# Mutations in a minibinder against bacterial tRNA-specific adenosine deaminase

The binder covered a mostly helical surface of bacterial tRNA-specific adenosine deaminase, where a helix near the start of the chain lay alongside one near its end. Nonpolar side chains and a glycine formed the middle of this patch, with charged and polar residues around them. All structures and binding effects described here were predicted by computation, and none was measured.

Target sequence: MPLHSPPPLNWRSLMDVAFGQACKAAQIGEIPVGAALFTLTGELIAQAHNQPIGLHDPTGHAEILCLRKAATTVQNYRLKDTILAVTLEPCIMCTGALIHARVAGVVIGALDKRTGAMLSNLDGAKLSFSNHHMWTISGVMENECSSILKRFFLNKRNKQQK

Starting binder sequence: GRKEIEKFLKRLAKKMKKNGFTDDQIETATNRMGFIMLFFGMSPEDMEKIFQKYSKSEQYEQLMDALHKAYPKNLKKADEAYEKANQ

This is the structural model for those sequences.
Amino acid sequence: MPLHSPPPLNWRSLMDVAFGQACKAAQIGEIPVGAALFTLTGELIAQAHNQPIGLHDPTGHAEILCLRKAATTVQNYRLKDTILAVTLEPCIMCTGALIHARVAGVVIGALDKRTGAMLSNLDGAKLSFSNHHMWTISGVMENECSSILKRFFLNKRNKQQK
Amino acid sequence: GRKEIEKFLKRLAKKMKKNGFTDDQIETATNRMGFIMLFFGMSPEDMEKIFQKYSKSEQYEQLMDALHKAYPKNLKKADEAYEKANQ
């Protein structure tokens, strides 16, 4: 029987891990997006942060790197019965990766009005032509997840102007 | 600066390990601490005070909640103060 609804977990605790990765990205000069993958019982499988600059990889988003680490750890590219916590709404690339990985659900911090592909610009979790659907929860640590981006860009602007 | 914050966090991570925190807990907490110190200017002294309140591994969730509360809730007001201090 497939699980169609979120299990009763502490969503802030899961997002804390993803947010820690976003904080690490900021500290190394990468746009601060973090992701972490968990079992349905809340056990951490993998975590990663955005690093397309450092890896010279246009696909080096937190979600992609997190899924790759998790797949290596479990020795399977299908990551069914897992939950991805991510500080910023996935774009269309990462939404497609989550579908391929068979992730059960996505916990989202801040929405991305420009490129978010799960809630903002597309219902990417429940595409009518997809044979895999995901549940979503948004707004978890929303203020912190949004403000880390704002603070990062403010800090970068001040260094470039002075 | 950054190097001094990194030294502080390495020392704190070692204390956390001695106190029974897991490697994942240490990574999550110290990444958050580093961001707060670097981007909001919290001193090592003030960060140490927060950690000392919740220094046992059983208090990990309390420590994370305290770090959450240390993050400015009024981003606009914090940004205005930062801009004035850097004029």

The 87-residue minibinder met this surface mainly through helices 2 and 4. Each design was made from the running best and compared with it.

## Helix 2 and its helix 4 neighbours

Variant Asn31Tyr had far lower predicted affinity than the starting design. In helix 2, binder Asn31 had rested against target Gly20 and Lys24 and hydrogen bonded to the Gly20 backbone. With tyrosine, the complex could not be modelled reliably. A glycine lets a partner helix approach closely, so there was probably too little room for an aromatic ring.

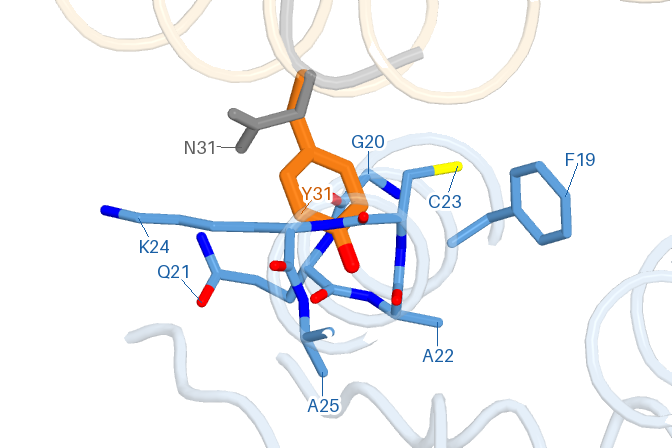
Asn31Tyr is laid onto the earlier pose beside target Gly20, Cys23 and Lys24, with the old side chain gray, the new one orange and target residues blue. Throughout, dashed lines are the polar contacts of just the one model drawn; the discussion ignores those that don't recur across predictions.

When Glu27Ser/Tyr71Ile was introduced, the running best remained much the better predicted binder. Binder Glu27 in helix 2 had formed a salt bridge with target Lys24 and hydrogen bonds with Gln21 and Gln47, while binder Tyr71 in helix 4 had lain against target Phe19. No dependable pose emerged. Either shorter side chain could have fallen out of reach of its partners, and their effects could not be separated.

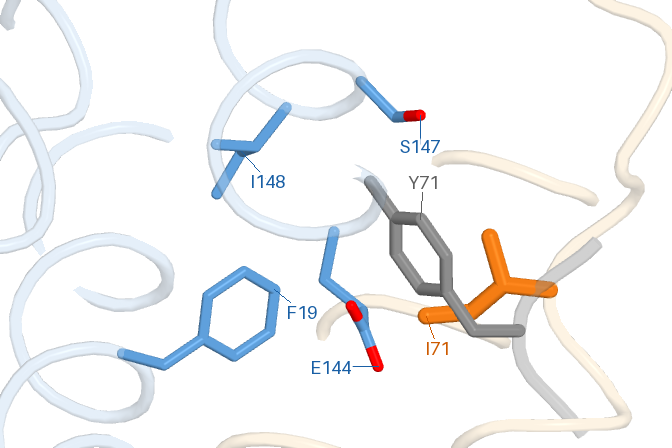
Tyr71Ile is shown with target Phe19, Glu144, Ser147 and Ile148.

The binder was next modified through Asn86Phe, and its predicted affinity held steady. At the end of helix 4, Asn86 had only grazed target Lys162, and phenylalanine found no lasting contact. A hydrophobic ring apparently added nothing without a surface to cover, and the mutation was not kept.

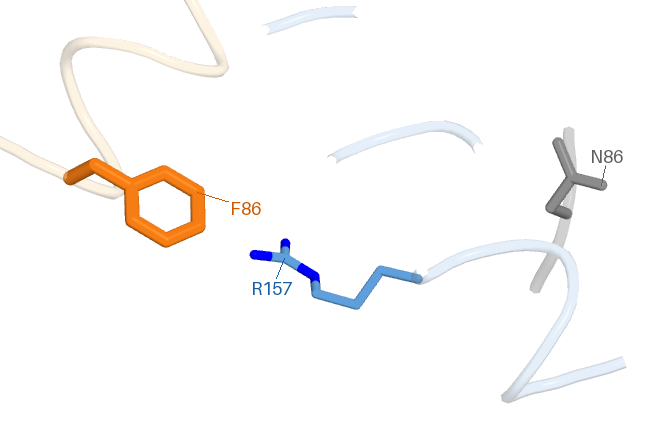
Asn86Phe is shown near target Arg157, with the old binder laid onto the new pose.

## The nonpolar patch and target Arg151

Variant Phe35Ile/Phe39Leu was predicted to bind far more weakly than the running best. Both helix 2 rings had spanned the two target helices: binder Phe35 touched target Cys23, Ala26, Ile148 and Arg151, and binder Phe39 touched target Ala26, Gln27, Arg151, Phe152 and Asn155. The variant could not be placed with confidence. The replacements were still hydrophobic, which suggested that size or shape mattered at one or both positions.

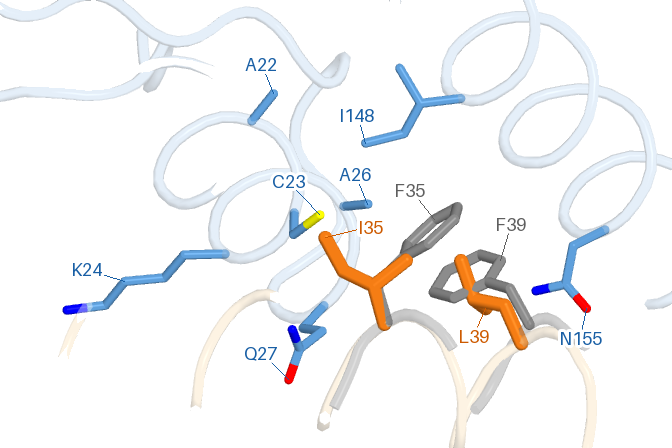
Phe35Ile/Phe39Leu is laid onto the earlier pose among target Cys23, Ala26, Gln27, Ile148 and Asn155.

Against Asp79Val, the running best was expected to be the better binder by a wide margin. Binder Asp79 in helix 4 had formed a salt bridge with target Arg151, and the valine variant had no reliable binding arrangement. Valine cannot pair with a positive charge, so loss of that bridge was a plausible cause, although valine also suits helices poorly.

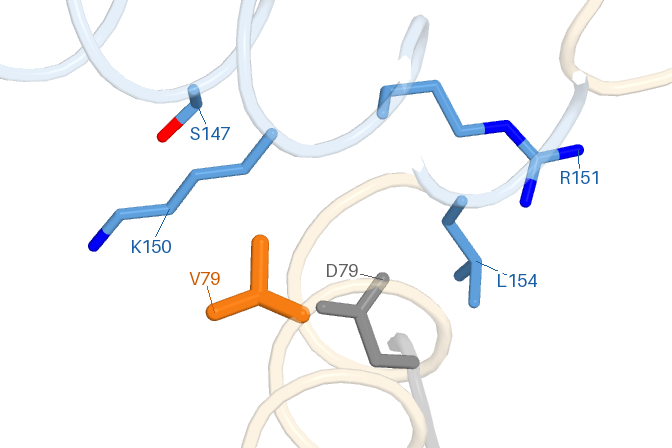
Asp79Val is shown with target Ser147, Lys150, Arg151 and Leu154.

With Phe35Ile alone, predicted affinity fell steeply. The ring's packing against target Cys23, Ala26, Ile148 and Arg151 again gave way to an uncertain pose. This mutation was therefore enough to disrupt the starting design, although the result left open what Phe39Leu would have done by itself.

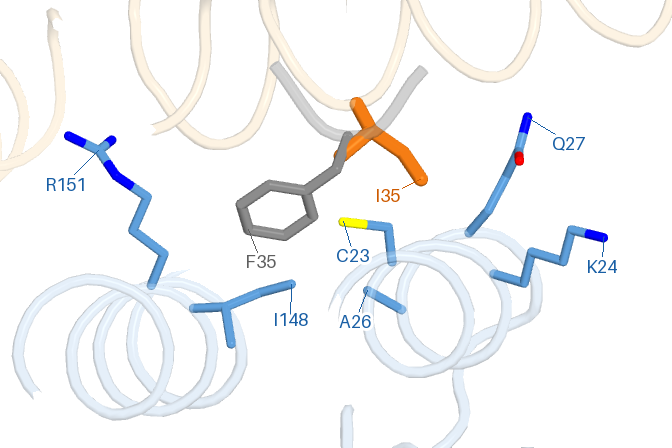
Phe35Ile is shown with target Cys23, Ala26, Ile148 and Arg151.

## The surface around target Phe19

Variant Arg32Ile/Tyr82Glu had far higher predicted affinity and became the running best. In helix 2, binder Arg32 had formed a salt bridge with target Asp16 and touched Phe19. Isoleucine gave up the bridge and covered both Phe19 and Gly20, a surface that plausibly suited a compact nonpolar side chain. In helix 4, Glu82 lay against target Leu154, as tyrosine had.

Elsewhere, binder Tyr71 gained a hydrogen bond to the target Glu144 backbone, and binder Asp79 gained a salt bridge with target Lys150. Binder Glu61 no longer sat near the like charge of target Asp16, while binder His68 lost its hydrogen bond to target Arg12. Neither mutation was tested alone, so the gain belonged to the pair.

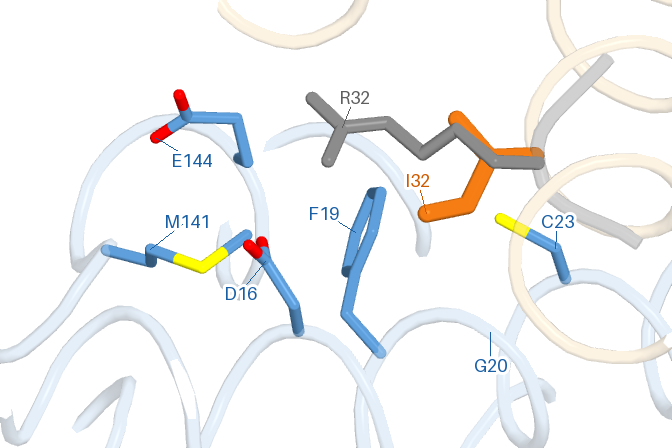
Arg32Ile is shown with target Asp16, Phe19, Gly20 and Cys23.

When Tyr71Phe was added, the new running best remained far ahead in predicted binding. Binder Tyr71 had nestled against target Phe19, Glu144 and Ser147 and hydrogen bonded to the backbones of Glu144 and Ile148. Phenylalanine kept no consistent target contact. Because it lacks only the hydroxyl, that group probably helped hold this part of helix 4 in place.

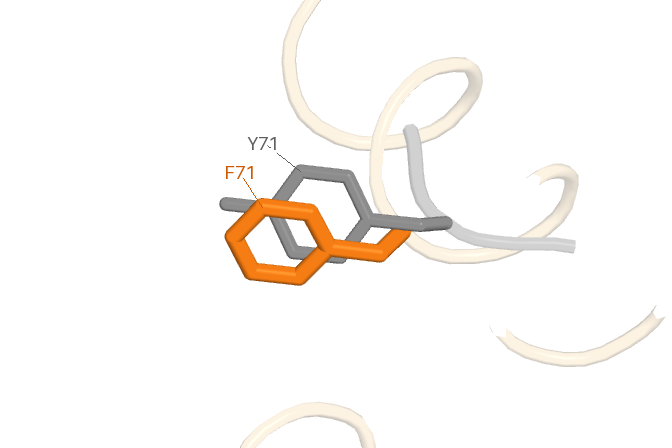
Tyr71Phe is shown with the old binder laid onto the new pose and no target residue near enough to draw.

## Along the target's N-terminal helix

The binder was then altered through Glu27Ile/Phe35Val, and its predicted affinity stayed about level. Binder Glu27 had hydrogen bonded to target Gln21, which isoleucine only brushed. Val35 retained target Cys23 and Ile148, lost Ala26 and Arg151, and reached Gln27. Binder Phe39 lost target Asn155, but new hydrogen bonds from binder Asp24 and Glu61 to target Gln47 and Ser13, respectively, may have compensated.

The pair was not kept, but it showed that position 35 did not always need a ring. The contacts did not explain why valine was tolerated here when isoleucine had failed earlier, in a different surrounding sequence.

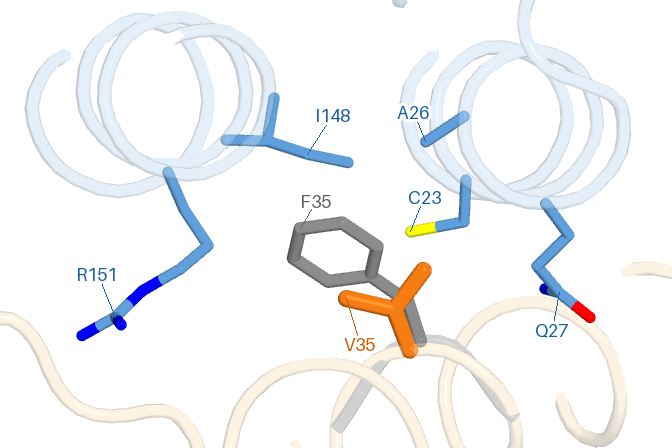
Phe35Val is shown with target Cys23, Ala26, Gln27, Ile148 and Arg151.

Variant Glu61Lys had far lower computed affinity than the running best. Binder Glu61 in helix 4 had made only marginal contact with target Ser13, yet lysine left no trustworthy pose. So slight a contact could not account for the loss. Repulsion from nearby target Arg12 was one possibility.

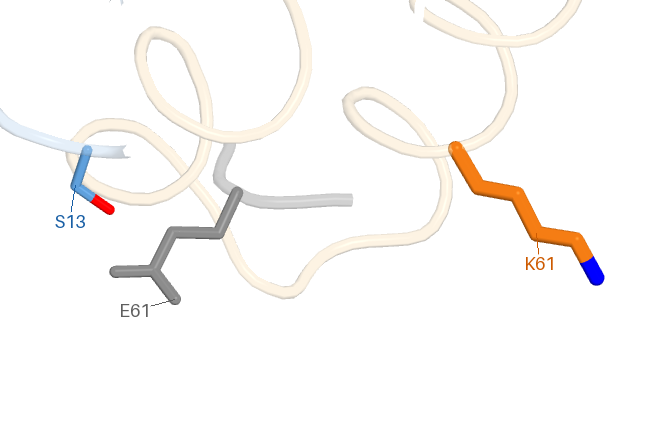
Glu61Lys is laid onto the earlier pose beside target Ser13.

## Helix 2 against the target's C-terminal helix

With Phe40Trp, the running best was predicted to be outperformed, and the mutation was carried forward. Tryptophan leaned on target Arg151, as phenylalanine had. Elsewhere, binder Ile32 reached target Cys23, binder Glu61 again approached target Asp16, and binder Tyr71 lost its bond to the target Glu144 backbone. A small resettling of the interface may have helped, but these mixed changes gave no clear cause.

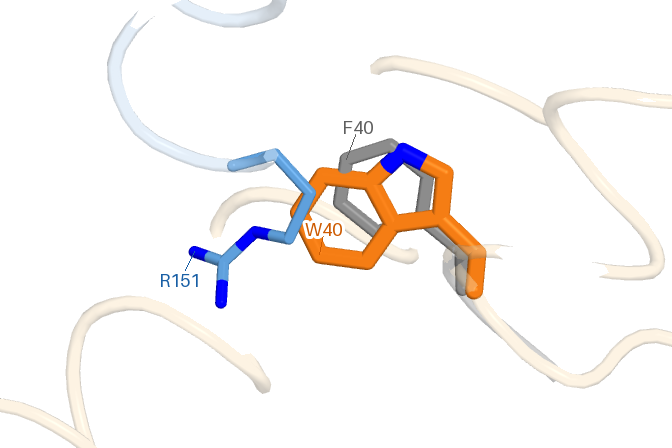
Phe40Trp is shown beside target Arg151.

Phe39Thr came next, and predicted affinity dropped sharply. Binder Phe39 had covered target Ala26, Gln27, Phe152 and Asn155, whereas threonine met only Arg151, through packing and a backbone hydrogen bond. Binder Ile32 also lost target Cys23, and binder Phe35 lost target Arg151. A small polar side chain seemed unable to bridge the target helices as the ring had.

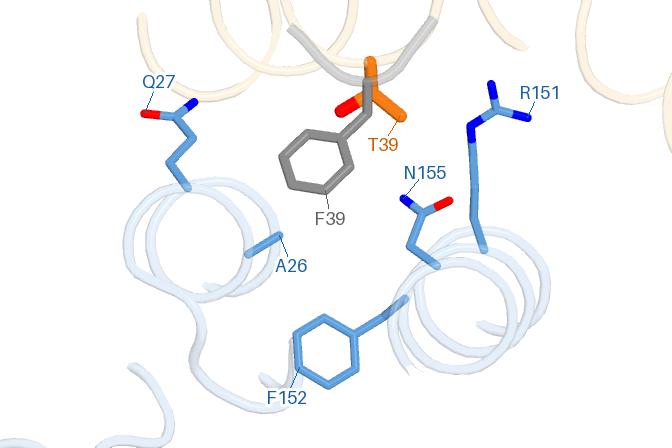
Phe39Thr is shown with target Ala26, Gln27, Arg151, Phe152 and Asn155.

Variant Trp40Leu had higher predicted affinity than the running best and replaced it. Leucine preserved the contact with target Arg151, which now touched binder Leu75 and no longer binder Phe35. Since tryptophan had improved on phenylalanine and leucine on tryptophan, neither size nor aromaticity explained the order. The fit of neighbouring side chains around the arginine's nonpolar stem may have mattered more.

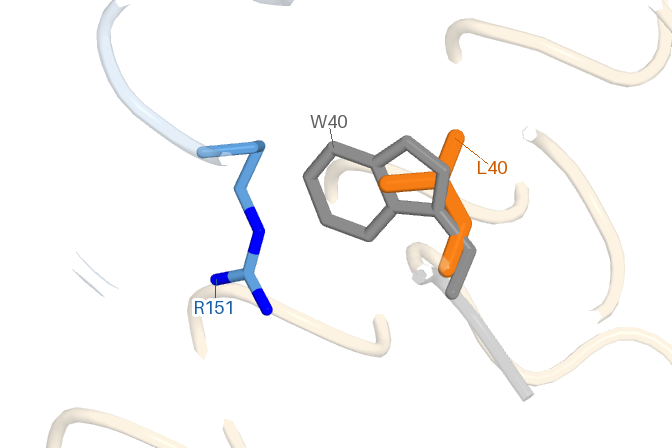
Trp40Leu is shown beside target Arg151.

## Polar contacts of helices 2 and 4

With Asn31Gly, the running best was matched as a predicted binder and stayed in place. Glycine gave up the packing against target Gly20 and Lys24 and the hydrogen bond to Gly20, but kept its backbone bond to target Gln27. Binder Glu27 now touched target Lys24, and binder Glu61 moved away from target Asp16. Together with the tyrosine result, this suggested that staying small mattered more at position 31 than the asparagine's own contacts.

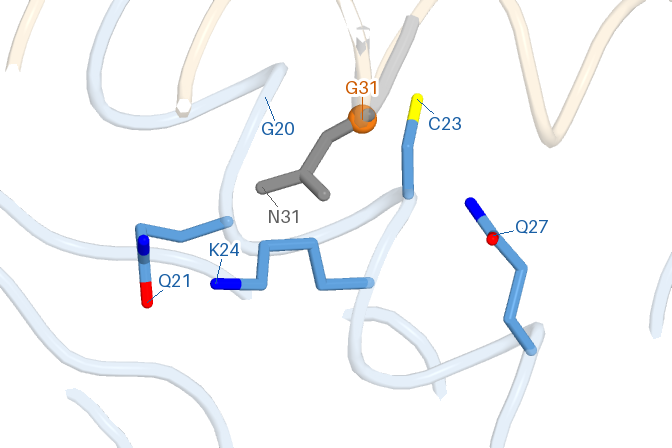
Asn31Gly is shown with target Gly20, Lys24 and Gln27.

The binder was modified through Gly34His/Met64Arg, and its modelled affinity fell substantially. In helix 2, Gly34 had scarcely reached target Gln27, while histidine packed against it and formed a hydrogen bond. In helix 4, Arg64 kept methionine's contact with target Asp16 and added a hydrogen bond to Ser13. Binder Glu27 also gained a salt bridge with target Lys24.

However, binder Ile32 lost target Gly20, and binder Leu38 and Phe39 both lost target Gln27. The added polar bonds apparently did not repay the disturbed packing, although neither mutation could be blamed individually.

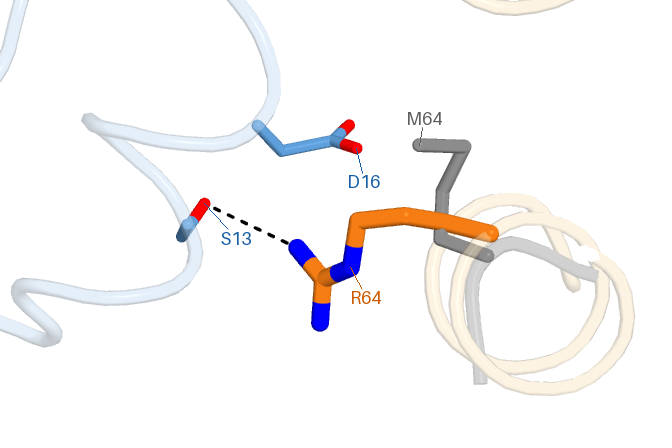
Met64Arg is shown with target Ser13 and Asp16.

Variant Tyr71Phe, now made in the Leu40 background, had lower predicted affinity than the running best. The ring still lay against target Phe19 and Glu144, but the hydrogen bonds to Ser147 and the Ile148 backbone were gone. The penalty was smaller than before, and with the packing intact it pointed more directly to the hydroxyl.

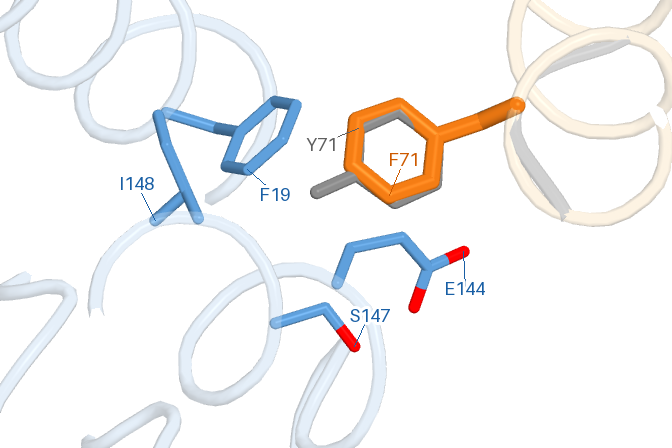
Tyr71Phe is shown with target Phe19, Glu144, Ser147 and Ile148.

## The whole interface

The best design overall carried Arg32Ile/Phe40Leu/Tyr82Glu and was predicted to bind far better than the start. In its confidently modelled interface, binder Ile32 covered target Phe19 and Gly20, binder Leu40 met target Arg151, and binder Glu82 hydrogen bonded to target Asn158.

Final binder sequence: GRKEIEKFLKRLAKKMKKNGFTDDQIETATNIMGFIMLFLGMSPEDMEKIFQKYSKSEQYEQLMDALHKAYPKNLKKADEAEEKANQ

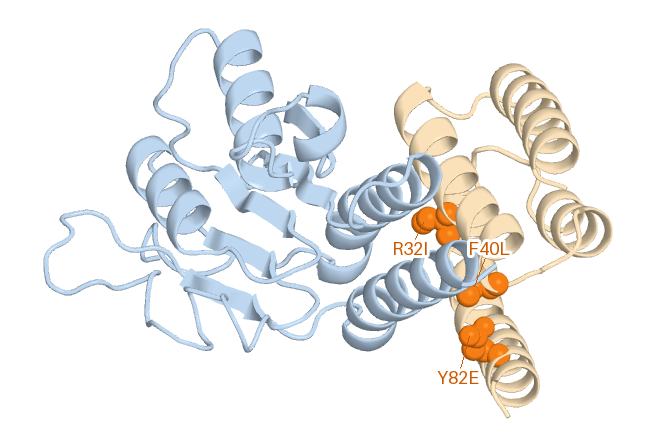
The final complex is shown with the target pale blue, the binder pale orange and side chains that differ from the start as orange spheres.

On binder helix 2, the predictions favored a nonpolar face spanning both target helices: phenylalanine at 39, leucine at 40 and isoleucine at 32, the last tested only alongside Glu82. Phenylalanine was the safest choice at 35, although valine was tolerated in one combination, and position 31 suited a small residue. On helix 4, they favored tyrosine at 71, for both packing and hydrogen bonding, and aspartate at 79 opposite target Arg151.

The predictions argued against a bulky ring at binder position 31, a small polar residue at 39, lysine at 61, and extra polar bonds gained at the expense of helix 2 packing.